Side-chain replacements in an antibody Fv against a Prosthecochloris coiled-coil protein

The starting design is an antibody Fv, a pair of heavy and light variable domains, with no well-defined modelled position on its target, a coiled coil domain-containing protein from Prosthecochloris.

Target sequence: MSDKQDFRDRISNQLNVWEAQIDKLKAQIDEASADMKAEYYKKLDELKERREEVKKQFEEVRHSGESSWENLKNKVEKNTDDLKESFDSFINRLKQ

Starting design: VH: EVQLVESGGGLVQPGGSLRLSCAASEFTLSNYEMSWVRQAPGKGLEWVSVIASSGIIDYADSVKGRFTISRDSSKNTLYLQMNSLRAEDTAVYYCARDEDYNGFQYWGQGTLVTVSS VL: DIQMTQPPSPLFASVGDRVTITCRASQSIGNYLAWYQQKPGKAPKLLIYKASTLHSGVPSRFSGSGSETEFTLTISSLQPDDFATYYCQQDSSYPLTFGQGTKVEIK

The two are predicted to dock like this:
């Protein structure tokens, strides 16, 4: 119970954090030089697409029975951690 | 900014059919888990159906086999096809956006379905 | 299916009162409990999700507590705008289910 609750809370909250970050990043990219805007928007679109994929996988866990829960949970956790690193890396690039 | 606008309600006889629509704006509907929730006059809220962004669909037992949820990405619209309508289906029908365990944060204003002879 | 029970309605109160509305789940739902406010002719408005998290824009006089099967919505000092019907809803498993509602009426 608490392990499942901790997982659900972490993923749900992280998805919400990324949704807010995407809006903020759009504003930051609009302030970047014209030469870099296209590259930065392409990267942002890739992050948005990956966030949507994590969200779909999380929904599969929400609707799954017990038989496949553990494998789906592990996949979602790994993909969330990987995406978090990609978001953090991109945010740091924009600061430079 | 996020808006949901239901339509398609009206008066129908028992055994009849109606199709409800929910037009979404300021977000891509197919990227979110969407539900229909209904409220009979003077009564409480009842969850009816969901379509997840992944395409997973579920229904309340009271409507299974009679109602079909769907969406059209090109029109950014959610649908509820209601067949074999009964008097107890009389309600205001809301569409709502599910926020992944964070409740239903966005609701339409509802559309009234009246099932009466 | 998980049944959500709210004790008897209406609940009579005066402006300034501390109002407590309870909600019981028929089995454990962890903290996956939302509270909604609804006024006549209007769609519900989310107040609280995950039992105790205040939704953006909701006044701080609203708070939620509880876990597992017992939950409470508290209005620390009732305002005229708070006379409405309040619903709890479990968000743990499908089918999603609501309590029957508790109407807060002027005393």
């Amino acid at each position: 119970m608490s392990d499942k609750q901790d997982f659900r809370d972490r993923i749900s909250n992280q998805l919400n954090v990324w949704e807010a970050q995407i809006d903020k990043l759009k504003a930051q990219i609009d302030e970047a030089s014209a030469d870099m805007k296209a590259e930065y928007y392409k990267k942002l679109d890739e992050l948005k697409e990956r966030r949507e994929e994590v969200k779909k996988q999380f929904e599969e866990v929400r609707h799954s029975g017990e038989s496949s829960w553990e494998n789906l949970k592990n996949k979602v956790e790994k993909n969330t951690d990987d995406l978090k690193e990609s978001f953090d890396s991109f945010i740091n690039r924009l600061k430079q | 900014e996020v808006q949901l606008v239901e339509s398609g309600g009206g008066l129908v006889q028992p055994g009849g059919s109606l199709r409800l629509s929910c037009a979404a704006s300021e977000f891509t509907l197919s990227n979110y888990e969407m539900s229909w929730v209904r409220q009979a006059p003077g009564k409480g809220l009842e969850w009816v159906s969901v379509i997840a962004s992944s395409g997973i669909i579920d229904y309340a037992d009271s409507v299974k086999g009679r109602f079909t949820i769907s969406r059209d990405s090109s029109k950014n619209t959610l649908y509820l096809q209601m067949n074999s309508l009964r008097a107890e289906d009389t309600a205001v029908y809301y569409c709502a956006r599910d926020e992944d365990y964070n409740g239903f944060q966005y609701w339409g204003q509802g559309t009234l379905v009246t099932v009466s002879s | 299916d998980i049944q959500m029970t709210q004790p008897p309605s209406p609940l009579f109160a005066s402006v300034g009162d501390r109002v407590t509305i309870t909600c019981r789940a028929s089995q454990s739902i962890g903290n996956y409990l939302a509270w909604y406010q609804q006024k006549p002719g209007k769609a519900p408005k989310l107040l609280i999700y995950k039992a105790s998290t205040l939704h953006s824009g909701v006044p701080s006089r609203f708070s939620g507590s509880g876990s597992e099967t017992e939950f409470t919505l508290t209005i620390s000092s009732l305002q005229p705008d708070d006379f409405a019907t309040y619903y709890c809803q479990q968000d743990s498993s499908y089918p999603l289910t609501f309590g029957q509602g508790t109407k807060v009426e002027i005393k």

Every structure and change in binding described here is computed rather than measured. Binder residues carry the prefix H: or L: for the heavy or light chain and are numbered sequentially along each chain; unprefixed residues belong to the target. Each design is made from the running best, initially the starting design, and compared with it.

With H:E33W and H:A52T introduced, the predicted affinity of the binder for the target falls. An acid in CDR-H1 becomes a bulky aromatic, and an alanine in CDR-H2 becomes a branched, polar residue. Neither design has a reliable placement, so contacts cannot explain the loss.

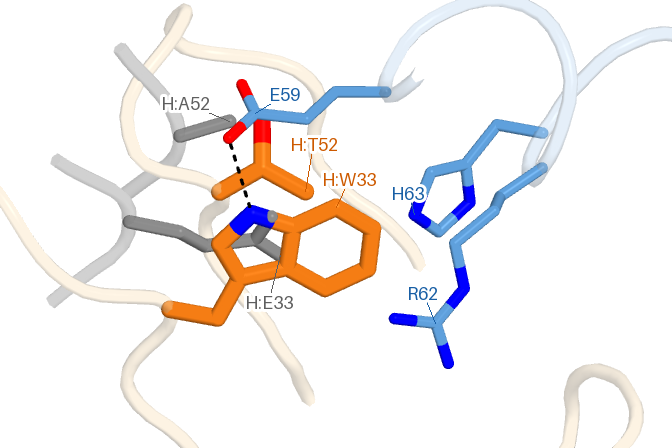
H:E33W and H:A52T near target E59, R62 and H63, with old side chains in gray, new ones in orange and target residues in blue. Here and below, any dashes link polar atoms that lie close in one sampled model; the text counts only contacts that most of the models share.

Following H:I56H and H:N102T, the target is expected to be bound worse than by the running best. A hydrophobic side chain in CDR-H2 gives way to a polar ring, and an amide in CDR-H3 to a hydroxyl. The placement stays uncertain, and the two effects cannot be separated.

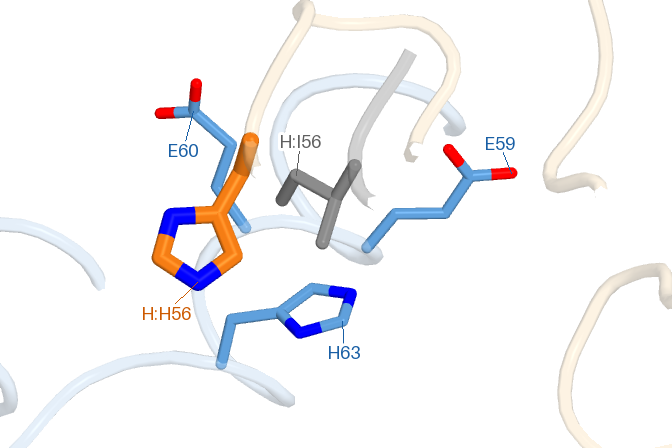
H:I56H beside target E59, E60 and H63.

For the H:E33W variant, predicted affinity relative to the running best falls. Tryptophan is thus unfavorable even without H:A52T. Added bulk or lost charge may be responsible, but there is no dependable structure to decide between them.

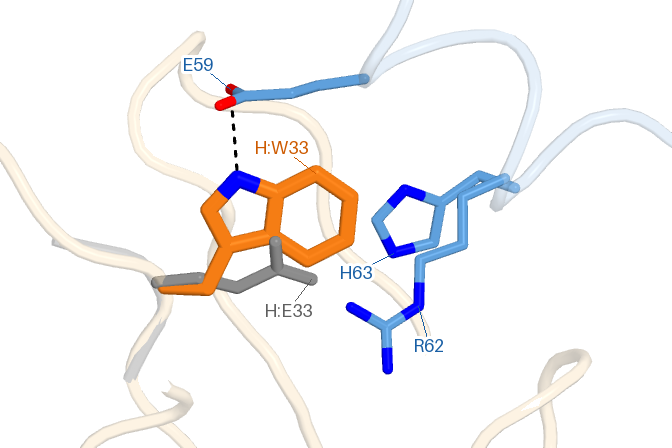
H:E33W near target E59, R62 and H63, with the old binder laid onto the new pose.

With H:Y101F introduced, computed affinity drops. This CDR-H3 replacement removes only a hydroxyl, which suggests that the group is useful, although the complex is too uncertain to identify a partner for it.

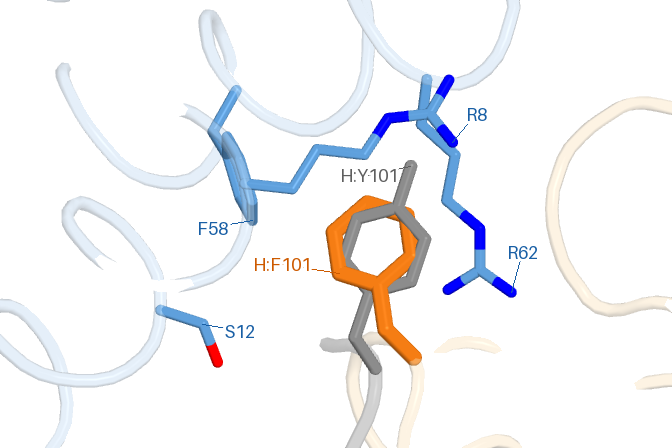
H:Y101F among target R8, S12, F58 and R62.

Following H:N31S and L:G30N, the target is predicted to be bound about as well as before. Shortening a polar side chain in CDR-H1 and adding one in CDR-L1 leaves the placement unresolved. The starting design remains the running best.

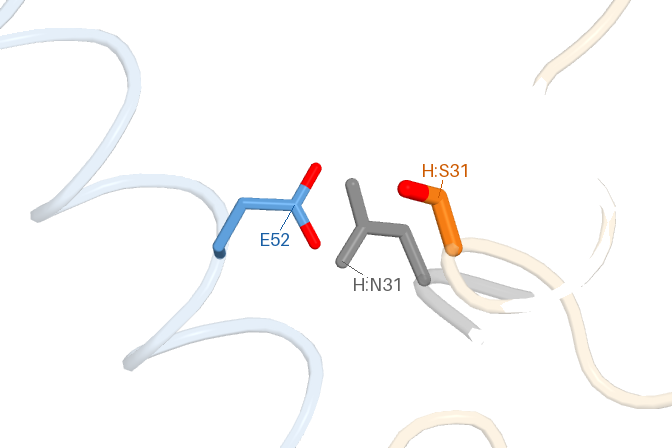
H:N31S beside target E52.

For the variant with L:S92D and L:Y94F, predicted affinity rises, and both CDR-L3 replacements are carried forward. The Fv now takes a definite position: L:D92 forms a salt bridge with target R8, and L:F94 rests against R62 and H63. An acid complements arginine, and an aromatic ring suits the flat faces of arginine and histidine, so either replacement could contribute.

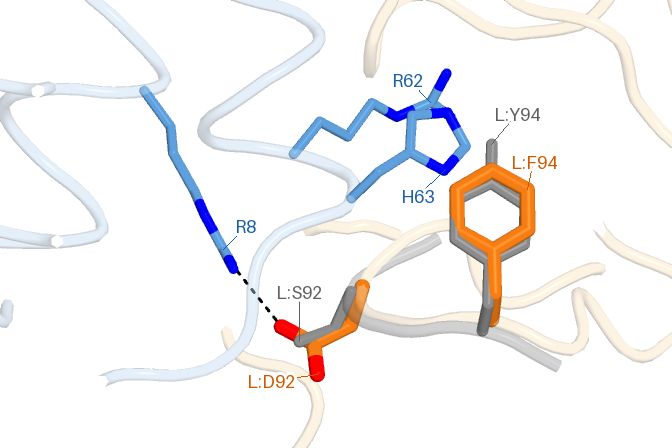
L:Y94F and L:S92D with target R8, R62 and H63.

With H:D98E introduced, modelled affinity falls. The longer acid keeps the salt bridge to target R62, and H:N31 gains a backbone hydrogen bond to K55, but H:D100 loses its salt bridges to K55 and R62. The extra methylene probably disturbs the surrounding CDR-H3 loop, even though charge is conserved.

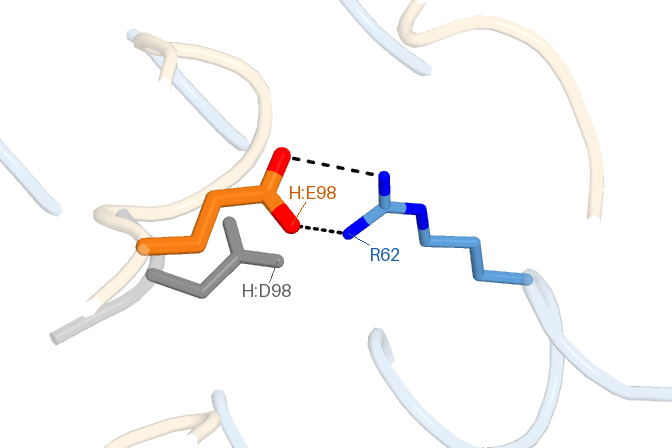
H:D98E beside target R62.

Following L:L96G, the target is expected to be bound less well. The CDR-L3 leucine only grazes target R62, and glycine makes no lasting contact. Although L:N31 gains a hydrogen bond to Q5, heavy-chain contacts with E19, E52 and E59 are lost. The leucine may therefore support the neighboring loops.

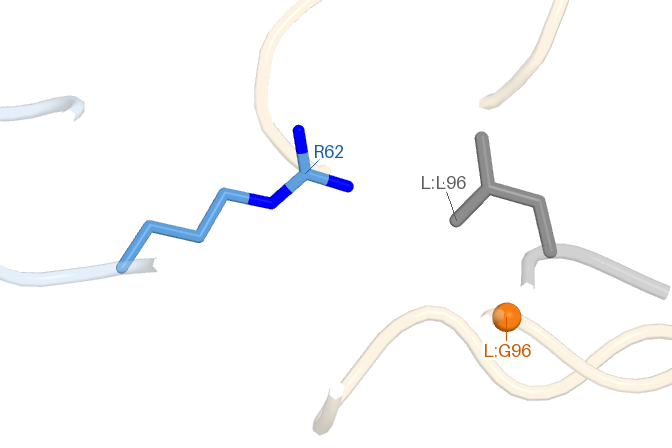
L:L96G beside target R62.

For the L:F94N variant, predicted affinity falls sharply. A small amide replaces the ring that lies against target R62 and H63, and the Fv no longer has a reliable placement. This packing appears to anchor the complex.

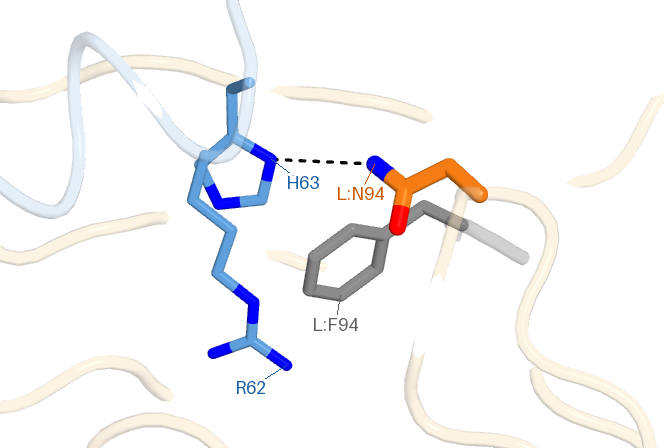
L:F94N with target R62 and H63.

With H:N31G and H:D98R introduced, computed affinity declines. H:G31 makes a backbone hydrogen bond to target K55 in place of the asparagine's packing against E52, while H:R98 puts positive charge beside R62, where there was a salt bridge. Repulsion is a plausible cause, but the replacements come together and other contacts also shift.

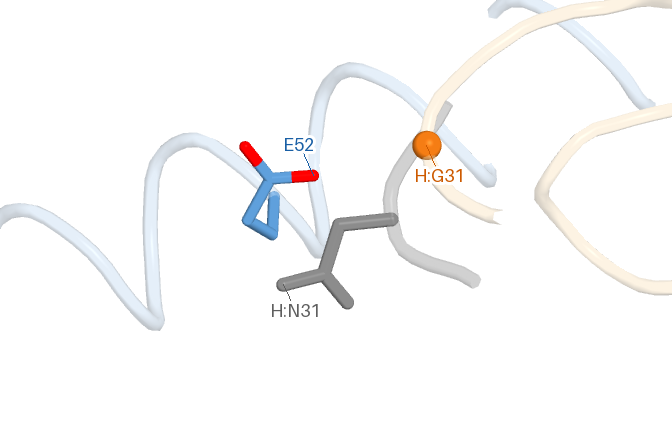
H:N31G beside target E52.

Following H:E33S and L:D92Y, binding is predicted to be weaker than for the running best. H:S33 hydrogen-bonds to target E59, relieving a close approach of two acids, but gives up the salt bridge to R62 and the hydrogen bond to H63. L:Y92 lies against R8 without pairing with its charge. The lost interactions apparently outweigh the relief.

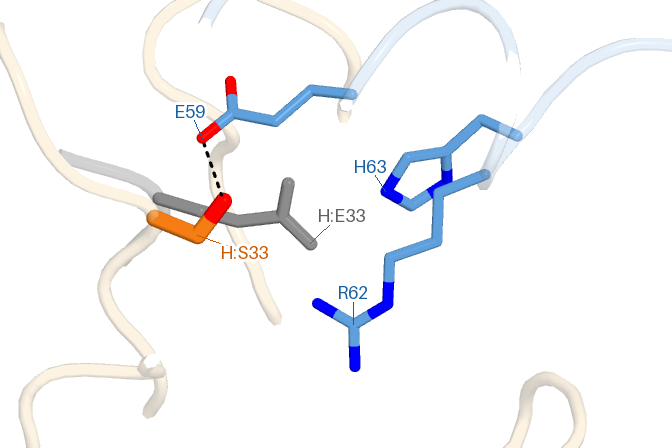
H:E33S with target E59, R62 and H63.

For the H:A52Y variant, modelled affinity falls. Alanine fits against target E59, whereas tyrosine reaches E60 and H63 and hydrogen-bonds to the backbone of H63. The Fv also sits differently, suggesting that the earlier arrangement has no room for the ring.

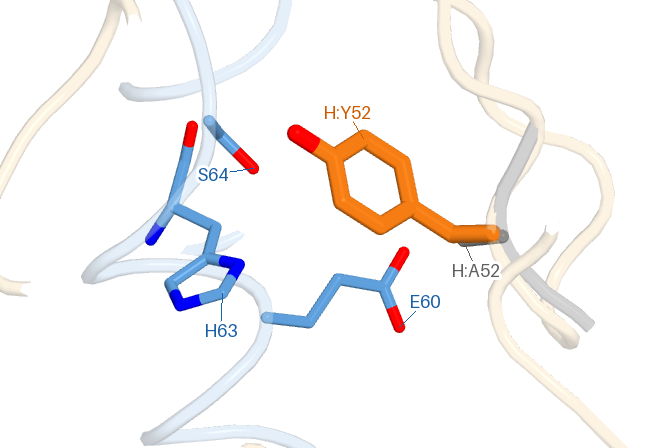
H:A52Y near target E60, H63 and S64, with the old binder laid onto the new pose.

With H:Y32W introduced, predicted affinity holds about steady. Tyrosine hydrogen-bonds to target E19 and leans on K55; tryptophan packs against both. Its broader surface may compensate for the lost hydrogen bond, and the running best keeps tyrosine.

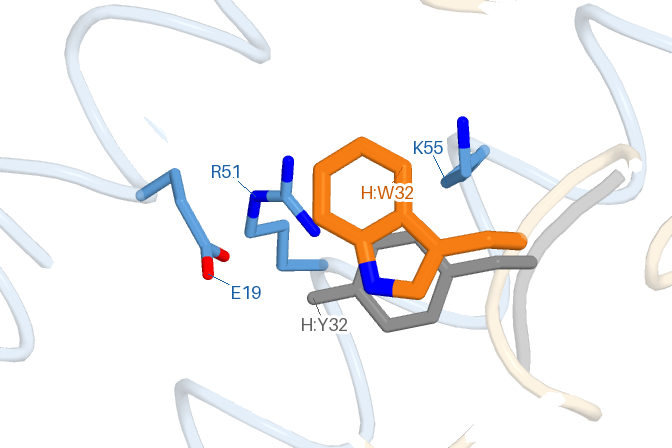
H:Y32W among target E19, R51 and K55.

Following H:E99Q, the target is expected to be bound better than by the running best, and the replacement is kept. The CDR-H3 glutamate lies close to another acid, target E19, whereas the similarly sized glutamine lightly brushes N16 and E19. Removing repulsion is the likely benefit. Elsewhere, H:V50 gains packing against H63, H:S54 a hydrogen bond to E59, and L:D92 a backbone hydrogen bond to R8.

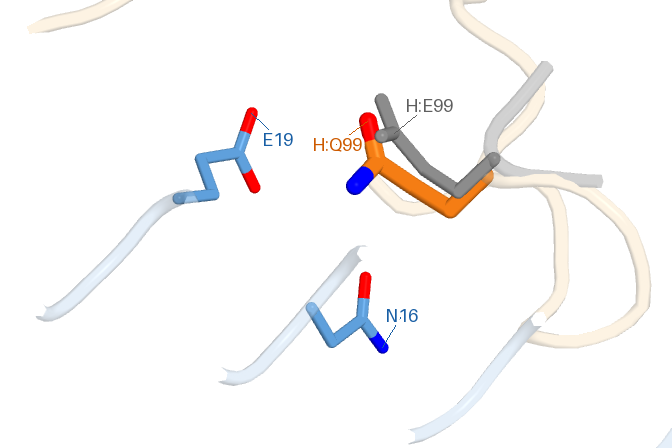
H:E99Q with target N16 and E19.

For the L:N31Q variant, computed affinity stays roughly level. The longer CDR-L1 amide trades packing against target Q5 for a hydrogen bond to D9. L:K50 gains a salt bridge to D9, while H:V50 loses touch with H63. These changes seem to cancel, and the replacement is not kept.

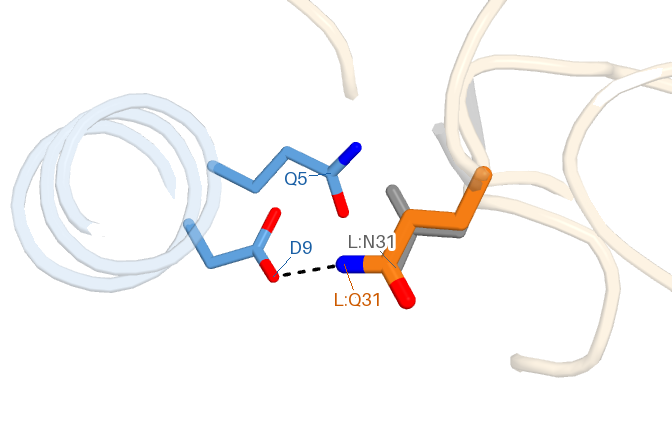
L:N31Q with target Q5 and D9.

With L:N31T introduced, predicted affinity rises, and this design becomes the running best. Threonine hydrogen-bonds to target Q5, against which asparagine only packs. L:Y32 also settles against D9, and H:E33 stops packing against E59. A short hydroxyl side chain may suit the spacing to Q5 better than either amide.

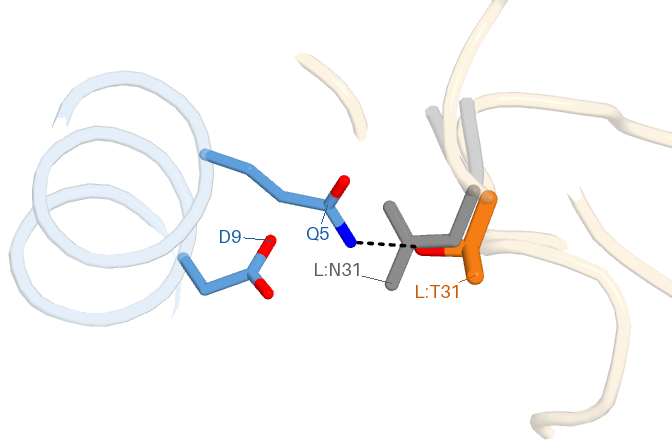
L:N31T with target Q5 and D9.

Following H:S54H and H:D100M, the target is predicted to be bound less well. H:H54 retains a backbone hydrogen bond to target E59 but loses serine's side-chain bond to it and the packing against K56. H:M100 exchanges salt bridges to K55 and R62, and an unfavorable approach to the charge of E59, for packing along K55, F58, E59 and R62. Either replacement could account for the loss.

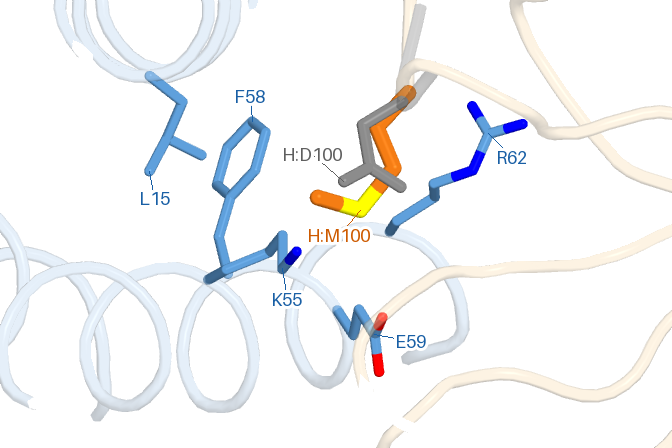
H:D100M among target L15, K55, F58, E59 and R62.

For the variant with H:D100I and L:K50G, predicted affinity rises, and both replacements are kept. H:I100 gives up the aspartate's salt bridges, removes its charge from beside target E59, and packs against F58 and R62. In CDR-L2, glycine forfeits the lysine's hydrogen bonds to S12 and N13. Among other shifts, H:Q99 gains a hydrogen bond to N16 and L:Y32 one to R8, while H:R97 loses a salt bridge to E19. A compact hydrophobic residue plausibly suits F58, but neither replacement is tested alone, so isoleucine cannot be credited by itself or ranked against methionine.

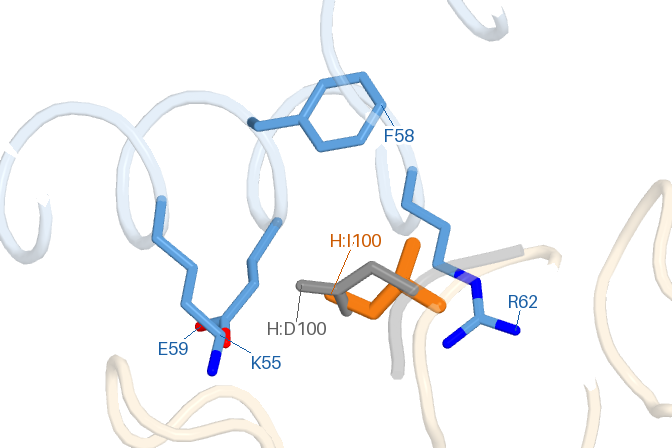
H:D100I among target K55, F58, E59 and R62.

This design is the best overall and is predicted to bind far better than the starting design, with a well-defined interface on the target's helices. It carries H:E99Q, H:D100I, L:N31T, L:K50G, L:S92D and L:Y94F.

Final design: VH: EVQLVESGGGLVQPGGSLRLSCAASEFTLSNYEMSWVRQAPGKGLEWVSVIASSGIIDYADSVKGRFTISRDSSKNTLYLQMNSLRAEDTAVYYCARDQIYNGFQYWGQGTLVTVSS VL: DIQMTQPPSPLFASVGDRVTITCRASQSIGTYLAWYQQKPGKAPKLLIYGASTLHSGVPSRFSGSGSETEFTLTISSLQPDDFATYYCQQDDSFPLTFGQGTKVEIK

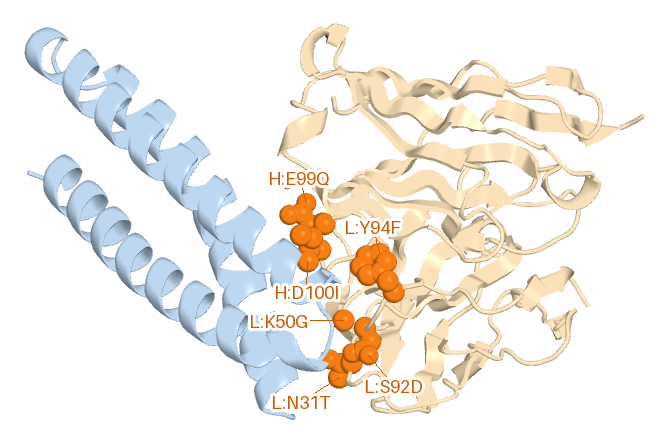
The final complex, with the target in pale blue, the binder in pale orange and side chains that differ from the start as orange spheres.

The predictions favor a binder that surrounds target R62 with both acids and nonpolar surface. H:E33, H:D98 and L:D91 supply the salt bridges, H:I100 and H:Y101 cover F58 and R62, and the ring of L:F94 lies against R62 and H63. On one flank, the favored design has an acid at L:92 for R8 and a short hydroxyl side chain at L:31 for Q5. On the other, small residues at H:52 to H:54 fit around E59, and H:I56 meets E60 and H63. Near E19, a neutral amide at H:99 is preferred to an acid, and H:32 accepts tyrosine or tryptophan.

Above all, the predictions disfavor trading the ring at L:94 for a small amide. They also argue against bulky aromatics at H:33 or H:52, a longer acid at H:98 and probably a positive charge there, loss of the H:Y101 hydroxyl, and removal of the L:L96 side chain, despite its slight contact with the target.